# Side-chain changes in a nanobody designed against a bacterial DUF2203 family protein

The starting design was a 112-residue nanobody, modelled against a largely helical face of a bacterial DUF2203 family protein. Every structure and binding outcome below was computed, and nothing was measured.

Target sequence: MPRDALRWTIETAHAMLPEIRTRTAAAVSAAVRTLSERAGAEDSEHAAIDARLRAEIGRWTREMEALGVEVKGLWLVDFDNGSGYFCWKWPEEHLGWYHGYEDGFSGRVPIQ

Starting nanobody: EVQLVESGGGLVQAGGSLRLSCVASGITSGDGLMAWYRQPPGNERDWVATIFMRFTIYADSVKGRFTVSRDNAKNTLYLQMNSLEPEDTATYYCWDGTRDIWGQGTLVTVSS

Predicted starting complex, target first:
Amino acid sequence: MPRDALRWTIETAHAMLPEIRTRTAAAVSAAVRTLSERAGAEDSEHAAIDARLRAEIGRWTREMEALGVEVKGLWLVDFDNGSGYFCWKWPEEHLGWYHGYEDGFSGRVPIQ
Amino acid sequence: EVQLVESGGGLVQAGGSLRLSCVASGITSGDGLMAWYRQPPGNERDWVATIFMRFTIYADSVKGRFTVSRDNAKNTLYLQMNSLEPEDTATYYCWDGTRDIWGQGTLVTVSS
Repeated sequence: MPRDALRWTIETAHAMLPEIRTRTAAAVSAAVRTLSERAGAEDSEHAAIDARLRAEIGRWTREMEALGVEVKGLWLVDFDNGSGYFCWKWPEEHLGWYHGYEDGFSGRVPIQ
Repeated sequence: EVQLVESGGGLVQAGGSLRLSCVASGITSGDGLMAWYRQPPGNERDWVATIFMRFTIYADSVKGRFTVSRDNAKNTLYLQMNSLEPEDTATYYCWDGTRDIWGQGTLVTVSS
């Protein structure tokens, strides 16, 4: 199956969610640790700390994209099912939300 | 696509207050890394404040006078600036660190 035709079912998305949650938890921990370094940092150092935070978020983004999900915001991924998205955001325990291609996170509805 | 638009700048006397707004178009999670920077005339861009998830951190020169906040329902980041000093004169920029995009800036002039 071509890579550009990847489509998720509810079953395949549920199967991938533990990996997504594990990687996202690690990224959250790393980002919070980097943010804590601001305590005691000189004003001139904060732009570099922001750059490191951005790089950590970028790494997480690339890891999610490599797993075949779309990153739509911080700790927020969408699984394209061909007609819309299954939607997950840290720290949600389950894959419980759906929205159409023209909707966003704020327009998501529970999966029935 | 996401764009950032700052507003609320203007001329104010020393000791006065202003509130800057940064409105993000498009979809955002609202928990992402965002910051305010400022560029005094003829100088380099300096860090002012960062917000990430629920954490906020300020440059020493503005601590106690400036407050960053956000309203996720309106996709808006705020900078409340109190007790303004002539040294606060600068173009203020909003930065979305999750997407690495900058707003166009809004000019704040503090007269003595």

Numbering is sequential along each chain, without an antibody scheme. CDR1 reached the target's Gly73, Leu74 and Lys89 and laid Leu33 on its Leu53 and Ile57. CDR2 covered the target's Leu35 and Arg38, framework Tyr37 hydrogen-bonded to its Asp50, and Asp100 in CDR3 formed a salt bridge with its Arg54. Each mutant was a change, or pair of changes, to the best nanobody so far, called the working design.

## Mutant 1

Aspartate 31 in CDR1, which formed a salt bridge with the target's Lys89, was changed to leucine. This yielded a binder predicted to grip less firmly than the starting design, and it was set aside. No reliable pose emerged, possibly because leucine cannot pair with a charge.

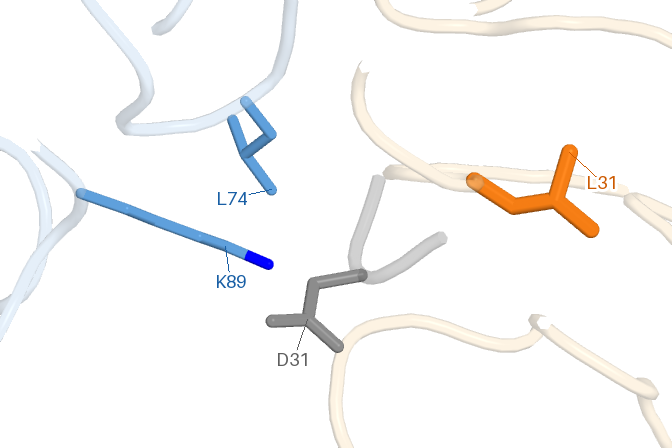
Aspartate 31 to leucine, overlaid on the earlier pose near target Leu74 and Lys89, with the old side chain gray, the new one orange and target residues blue. The close-ups each come from a single predicted structure, whose polar contacts are dashed; a bond that most other predictions lack is treated as absent in the text.

## Mutant 2

Aspartate 31 to leucine was combined with isoleucine 57 to threonine, at a CDR2 position resting on the target's Arg38. Judged against the starting design, the pair conferred improved predicted binding and became the working design.

Leu31 made no stable contact, Thr57 still met Arg38, and the binder's Met53 gained the target's Val28. Only threonine distinguished this from mutant 1, suggesting that a smaller residue beside Arg38 outweighed the lost salt bridge.

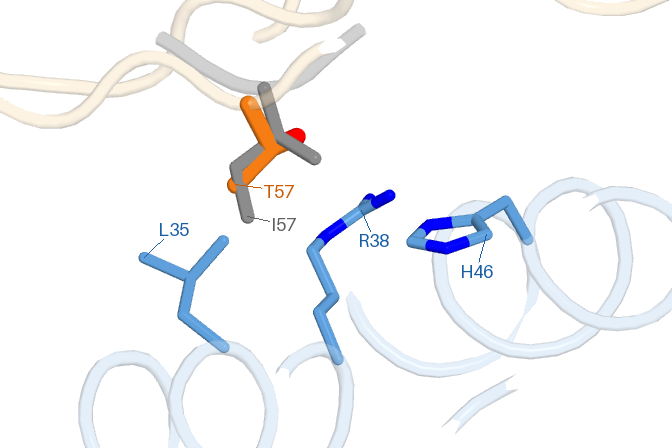
Isoleucine 57 to threonine, with target Leu35, Arg38 and His46.

## Mutant 3

Glycine 32 in CDR1 was changed to arginine, and arginine 99 in CDR3 to serine. They had grazed the target's Leu74 and Arg54, respectively. With both changes, recognition was expected to deteriorate sharply, and neither was kept. The mutant could not be placed confidently; arginine may have crowded a spot that glycine left open.

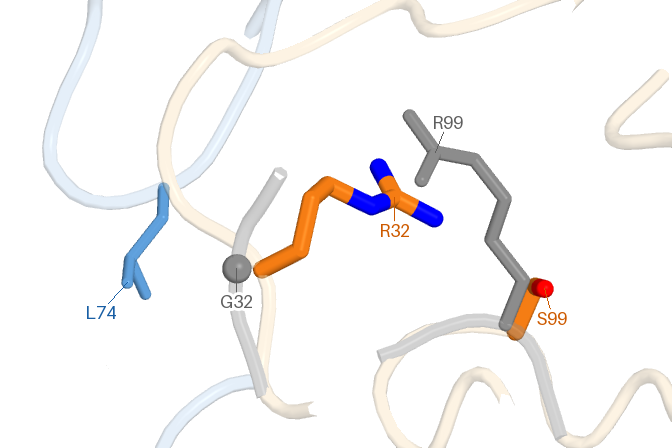
Glycine 32 to arginine and arginine 99 to serine, overlaid on the earlier pose near target Leu74.

## Mutant 4

Methionine 53 in CDR2, which lay against the target's Val28 and Trp75, was changed to glutamine, as was the peripheral arginine 99. Adding these changes made predicted binding much weaker, and they were dropped. No dependable pose remained. A polar amide probably suited that nonpolar patch poorly, although position 99 may have contributed.

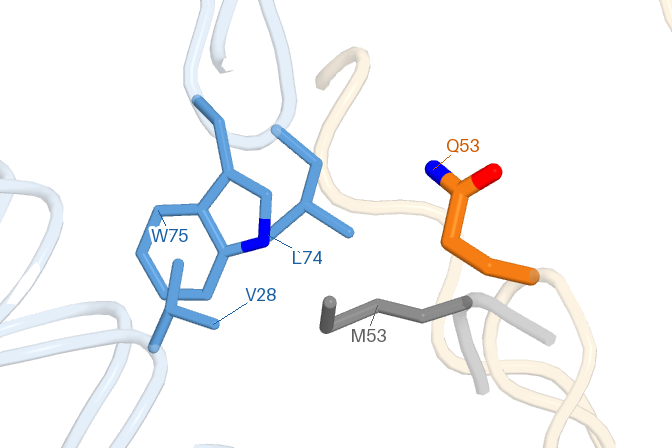
Methionine 53 to glutamine, overlaid on the earlier pose with target Val28, Leu74 and Trp75.

## Mutant 5

Glycine 32, at the edge of the target's Leu74, was changed to serine, and CDR3 tryptophan 95, against its Asp50, to tyrosine. The resulting binder was predicted to grip far less firmly and was discarded. Its placement was uncertain, and either reduced loop freedom or the smaller ring could have been responsible.

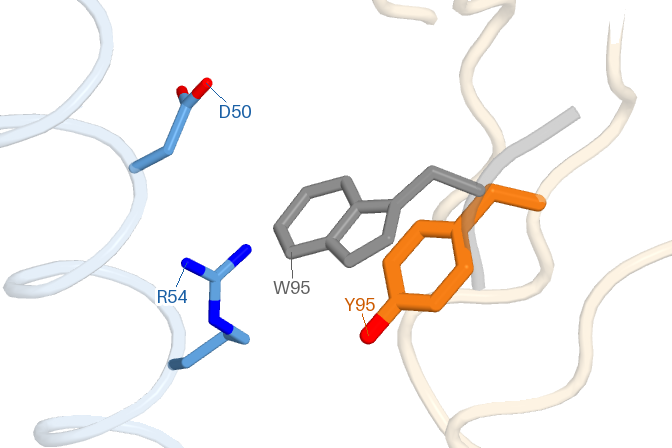
Tryptophan 95 to tyrosine, with target Asp50 and Arg54.

## Mutant 6

Leucine 33, in contact with the target's Leu53, Arg54 and Ile57, was changed to arginine. CDR2 phenylalanine 55, on its Val32 and Leu35, became methionine. Relative to the working design, the pair conferred greatly diminished predicted binding and was not retained. No credible pose was found. The changes put positive charge near Arg54 and removed a ring from a hydrophobic surface, both plausibly costly.

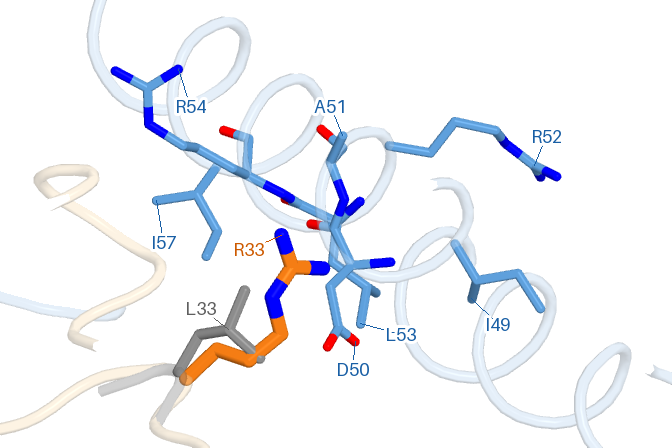
Leucine 33 to arginine, overlaid on the earlier pose with target residues including Leu53, Arg54 and Ile57.

## Mutant 7

Phenylalanine 52 in CDR2, nestled among the target's Ala31, Leu35, Leu53, Ile57 and Leu74, was changed to tyrosine. Arginine 99, skimming its Arg54, became glutamate. Recognition was expected to deteriorate severely, so the working design stood.

The pose was unresolved. Burying a hydroxyl among nonpolar residues may have been unfavorable, but all three mutants lacking Arg99 fared badly, and that position was never changed alone.

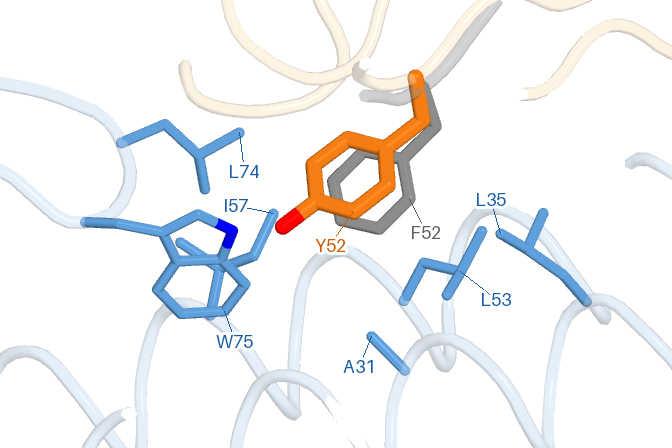
Phenylalanine 52 to tyrosine, overlaid on the earlier pose with target Ala31, Leu35, Leu53, Ile57, Leu74 and Trp75.

## Mutant 8

In CDR2, threonine 57, against the target's Arg38, was changed to methionine, and alanine 59, brushing its Asp43, to asparagine. Introducing both made modelled binding far weaker, and neither was carried forward. The binder had no well-defined placement, perhaps because longer side chains found little room here.

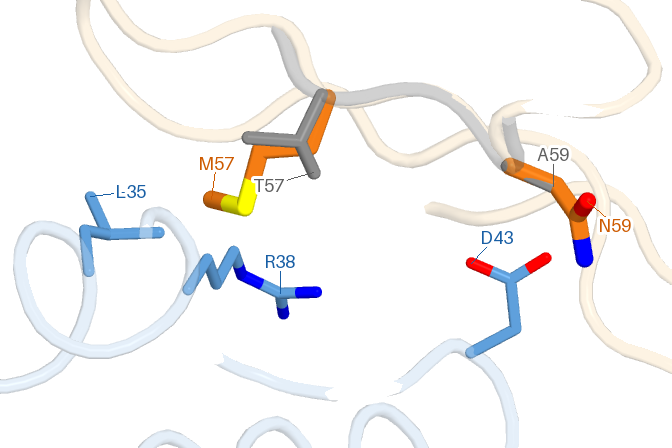
Threonine 57 to methionine and alanine 59 to asparagine, overlaid on the earlier pose with target Leu35, Arg38 and Asp43.

## Mutant 9

Threonine 57, against the target's Arg38, was changed to alanine. This yielded a binder predicted to grip more firmly, which became the working design.

Ala57 retained the Arg38 contact. The binder's Leu33 and Tyr37 gained the target's Asp50 and Ala47, respectively, while Met53 lost its Val28 and Phe55 its Val32. Small size, rather than threonine's hydroxyl, appeared to be what this position needed.

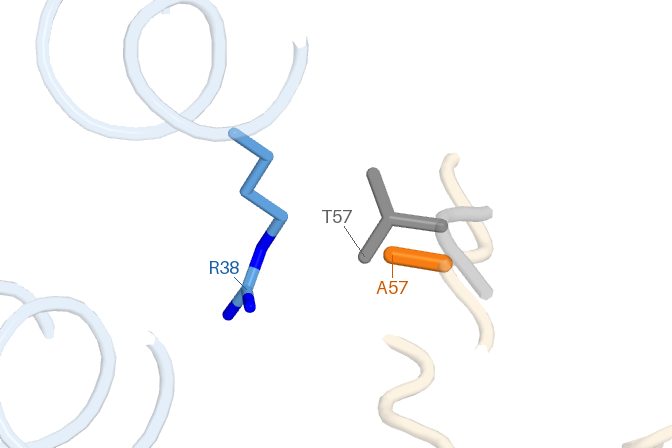
Threonine 57 to alanine, beside target Arg38.

## Mutant 10

Leucine 33, lying on the target's Asp50, Leu53 and Arg54, was changed to isoleucine. CDR3 glycine 97, only just reaching Arg54, became phenylalanine. Judged against the working design, the pair conferred improved predicted binding, and both were kept.

The pose shifted. Phe97 took over the three target residues that Leu33 had covered and made a backbone hydrogen bond with Arg54, while Ile33 moved onto the target's Leu35 and Leu74. The binder's Ser29 and Tyr37 gained hydrogen bonds to the target's Lys89 and Arg38, respectively, although framework Asp46 approached the like-charged target Asp43. Broader nonpolar coverage probably helped, but the two contributions could not be separated.

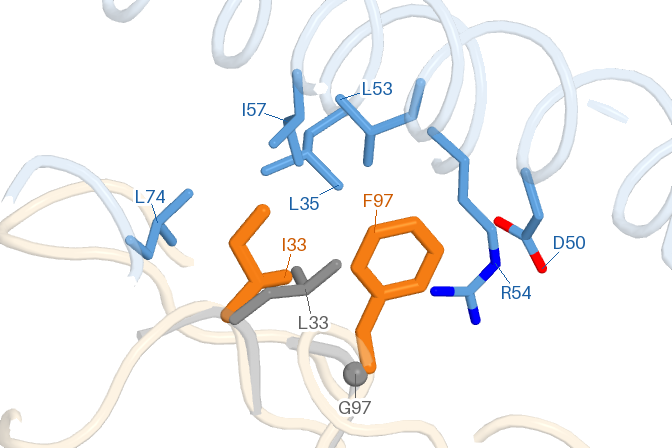
Leucine 33 to isoleucine and glycine 97 to phenylalanine, with the old binder overlaid on the new pose near target Leu35, Asp50, Leu53, Arg54, Ile57 and Leu74.

## Mutant 11

Phenylalanine 55, spanning the target's Val32, Leu35 and Ser36, was changed to valine. Recognition was expected to deteriorate markedly, and phenylalanine was retained. No trustworthy pose emerged. Together with the methionine in mutant 6, this suggested that hydrophobicity alone was insufficient without a broad ring.

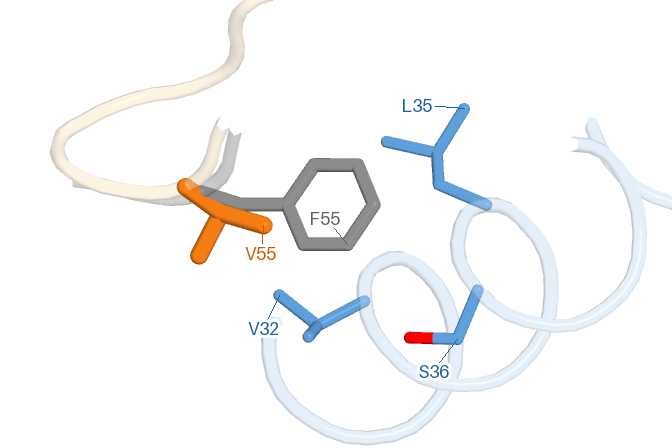
Phenylalanine 55 to valine, overlaid on the earlier pose with target Val32, Leu35 and Ser36.

## Mutant 12

Tryptophan 95, by then only lightly touching the target's Arg38, Asp50 and Arg54, was changed to glycine. The change made predicted binding much weaker and was dropped.

Gly95 had no persistent contact; the binder's Trp47 lost the target's His46, while Thr50 gained its Leu35. These small differences hardly explained the loss. Tryptophan may have supported CDR3 in a way that neither glycine nor the earlier tyrosine could.

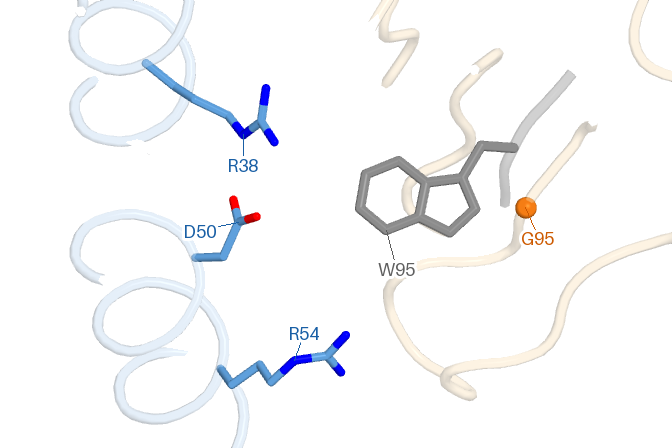
Tryptophan 95 to glycine, with target Arg38, Asp50 and Arg54.

## Mutant 13

Methionine 34 in CDR1, which had no regular contact with the target, was changed to isoleucine. The resulting binder was predicted to grip far less firmly and was set aside. Ile34 also stayed clear of the target, so contacts offered no explanation. This position usually faces the nanobody core, where branching might have disturbed the loop's seating.

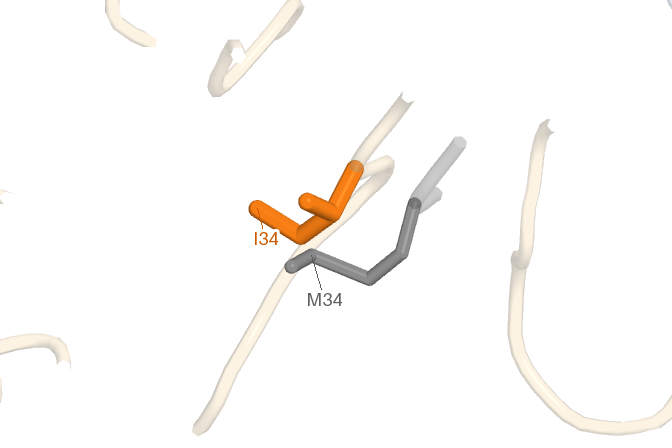
Methionine 34 to isoleucine, with no target residue close enough to draw.

## Mutant 14

Glycine 30, bordering the target's Lys89 and Phe105, was changed to arginine, and glycine 32, bordering its Leu74, to histidine. Against the working design, these conferred greatly diminished predicted binding and were discarded. The pose was indeterminate. All three replacements of Gly32 had fared badly, hinting at a need for glycine, though each had a partner change; here, Arg30 might also have repelled Lys89.

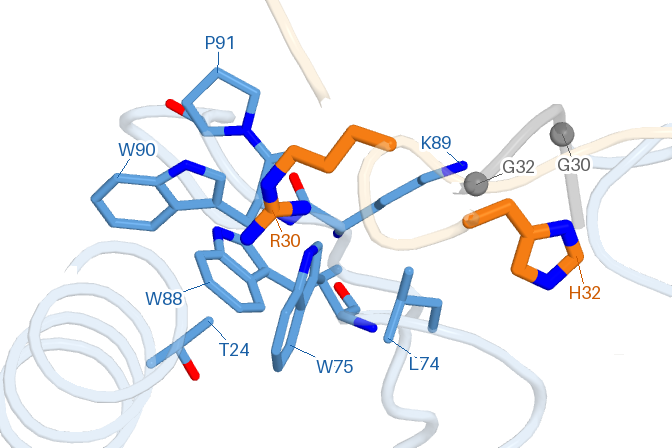
Glycine 30 to arginine and glycine 32 to histidine, overlaid on the earlier pose with target residues including Leu74, Trp75 and Lys89.

## Mutant 15

Alanine 57, now grazing the target's Ala39, was changed to serine. Phenylalanine 97, on its Asp50, Leu53 and Arg54, became histidine. Recognition was expected to deteriorate substantially, and neither change was kept.

Ser57 sat much as alanine had. His97 retained Asp50 and Leu53 but lost both the packing and the backbone hydrogen bond with Arg54. The smaller, more polar ring was therefore the likelier cause, although it was not tested alone.

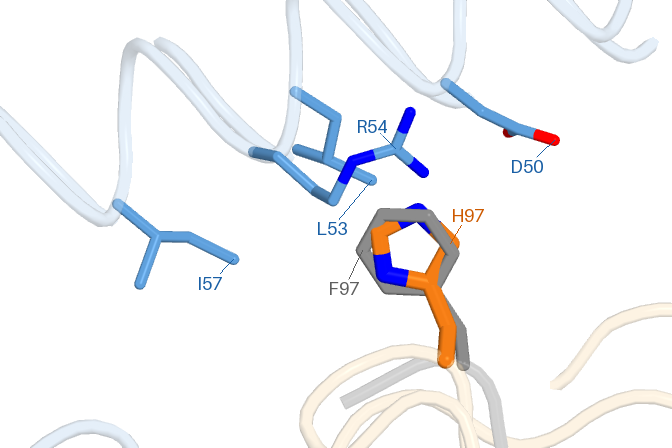
Phenylalanine 97 to histidine, with target Asp50, Leu53, Arg54 and Ile57.

## Mutant 16

Phenylalanine 52, then against the target's Val28, Val32, Leu35 and Trp75, was changed to leucine. CDR3 threonine 98, marginally touching its Arg54 and Leu74, also became leucine. Adding both made predicted binding tighter, and they were retained.

Leu52 kept only Leu35, whereas Leu98 lay on the target's Ile57 and Leu74 and made a backbone hydrogen bond with Arg54. The binder's Ile33, Thr50 and Met53 gained the target's Leu53, Leu35 and Val28, respectively, while Asp100 lost its salt bridge. Jointly, the leucines may have filled the nonpolar surface more evenly.

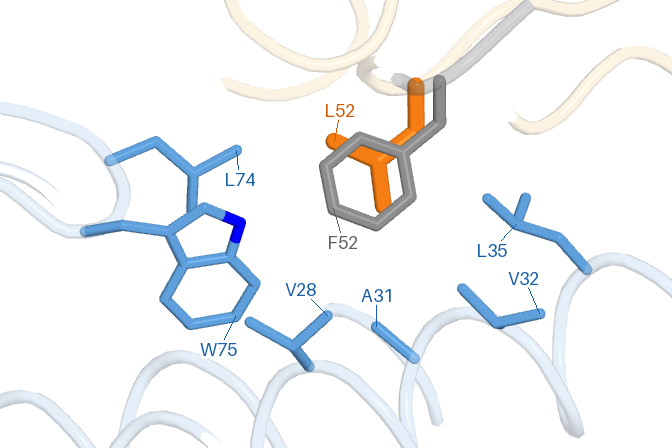
Phenylalanine 52 to leucine, with target Val28, Ala31, Val32, Leu35, Leu74 and Trp75.

## The final design

Mutant 16 was the best overall, with a confidently modelled interface and far better predicted binding than the start. It carried Leu31, Ile33, Leu52, Ala57, Phe97 and Leu98.

Final nanobody: EVQLVESGGGLVQAGGSLRLSCVASGITSGLGIMAWYRQPPGNERDWVATILMRFTAYADSVKGRFTVSRDNAKNTLYLQMNSLEPEDTATYYCWDFLRDIWGQGTLVTVSS

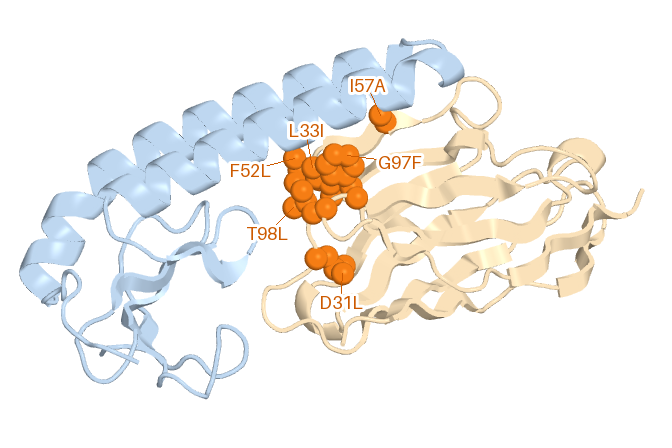
The final complex, with the target pale blue, the binder pale orange and side chains differing from the start as orange spheres.

## What the predictions favored

The predictions favored nonpolar coverage of the target's helices and adjoining loop. Aliphatic binder residues at 33, 52 and 98 together covered the target's Leu35, Leu53, Ile57 and Leu74. Met53 met its Val28, Trp75 and Trp90, and phenylalanines at 55 and 97 lay over its Val32–Ser36 and Asp50–Arg54 stretches. Hydrogen bonds ran from binder positions 97 and 98 to target Arg54, from Tyr37 to Arg38, and from Ser29 to Lys89. Neither starting salt bridge survived.

The models also favored a small residue at binder position 57 and retention of Met34 and Trp95, despite their minimal contact. They disfavored shrinking Phe55 and, on the weaker evidence of paired changes, replacing Gly30, Gly32 or Arg99, or placing polar or charged side chains at 33, 52, 53 or 97.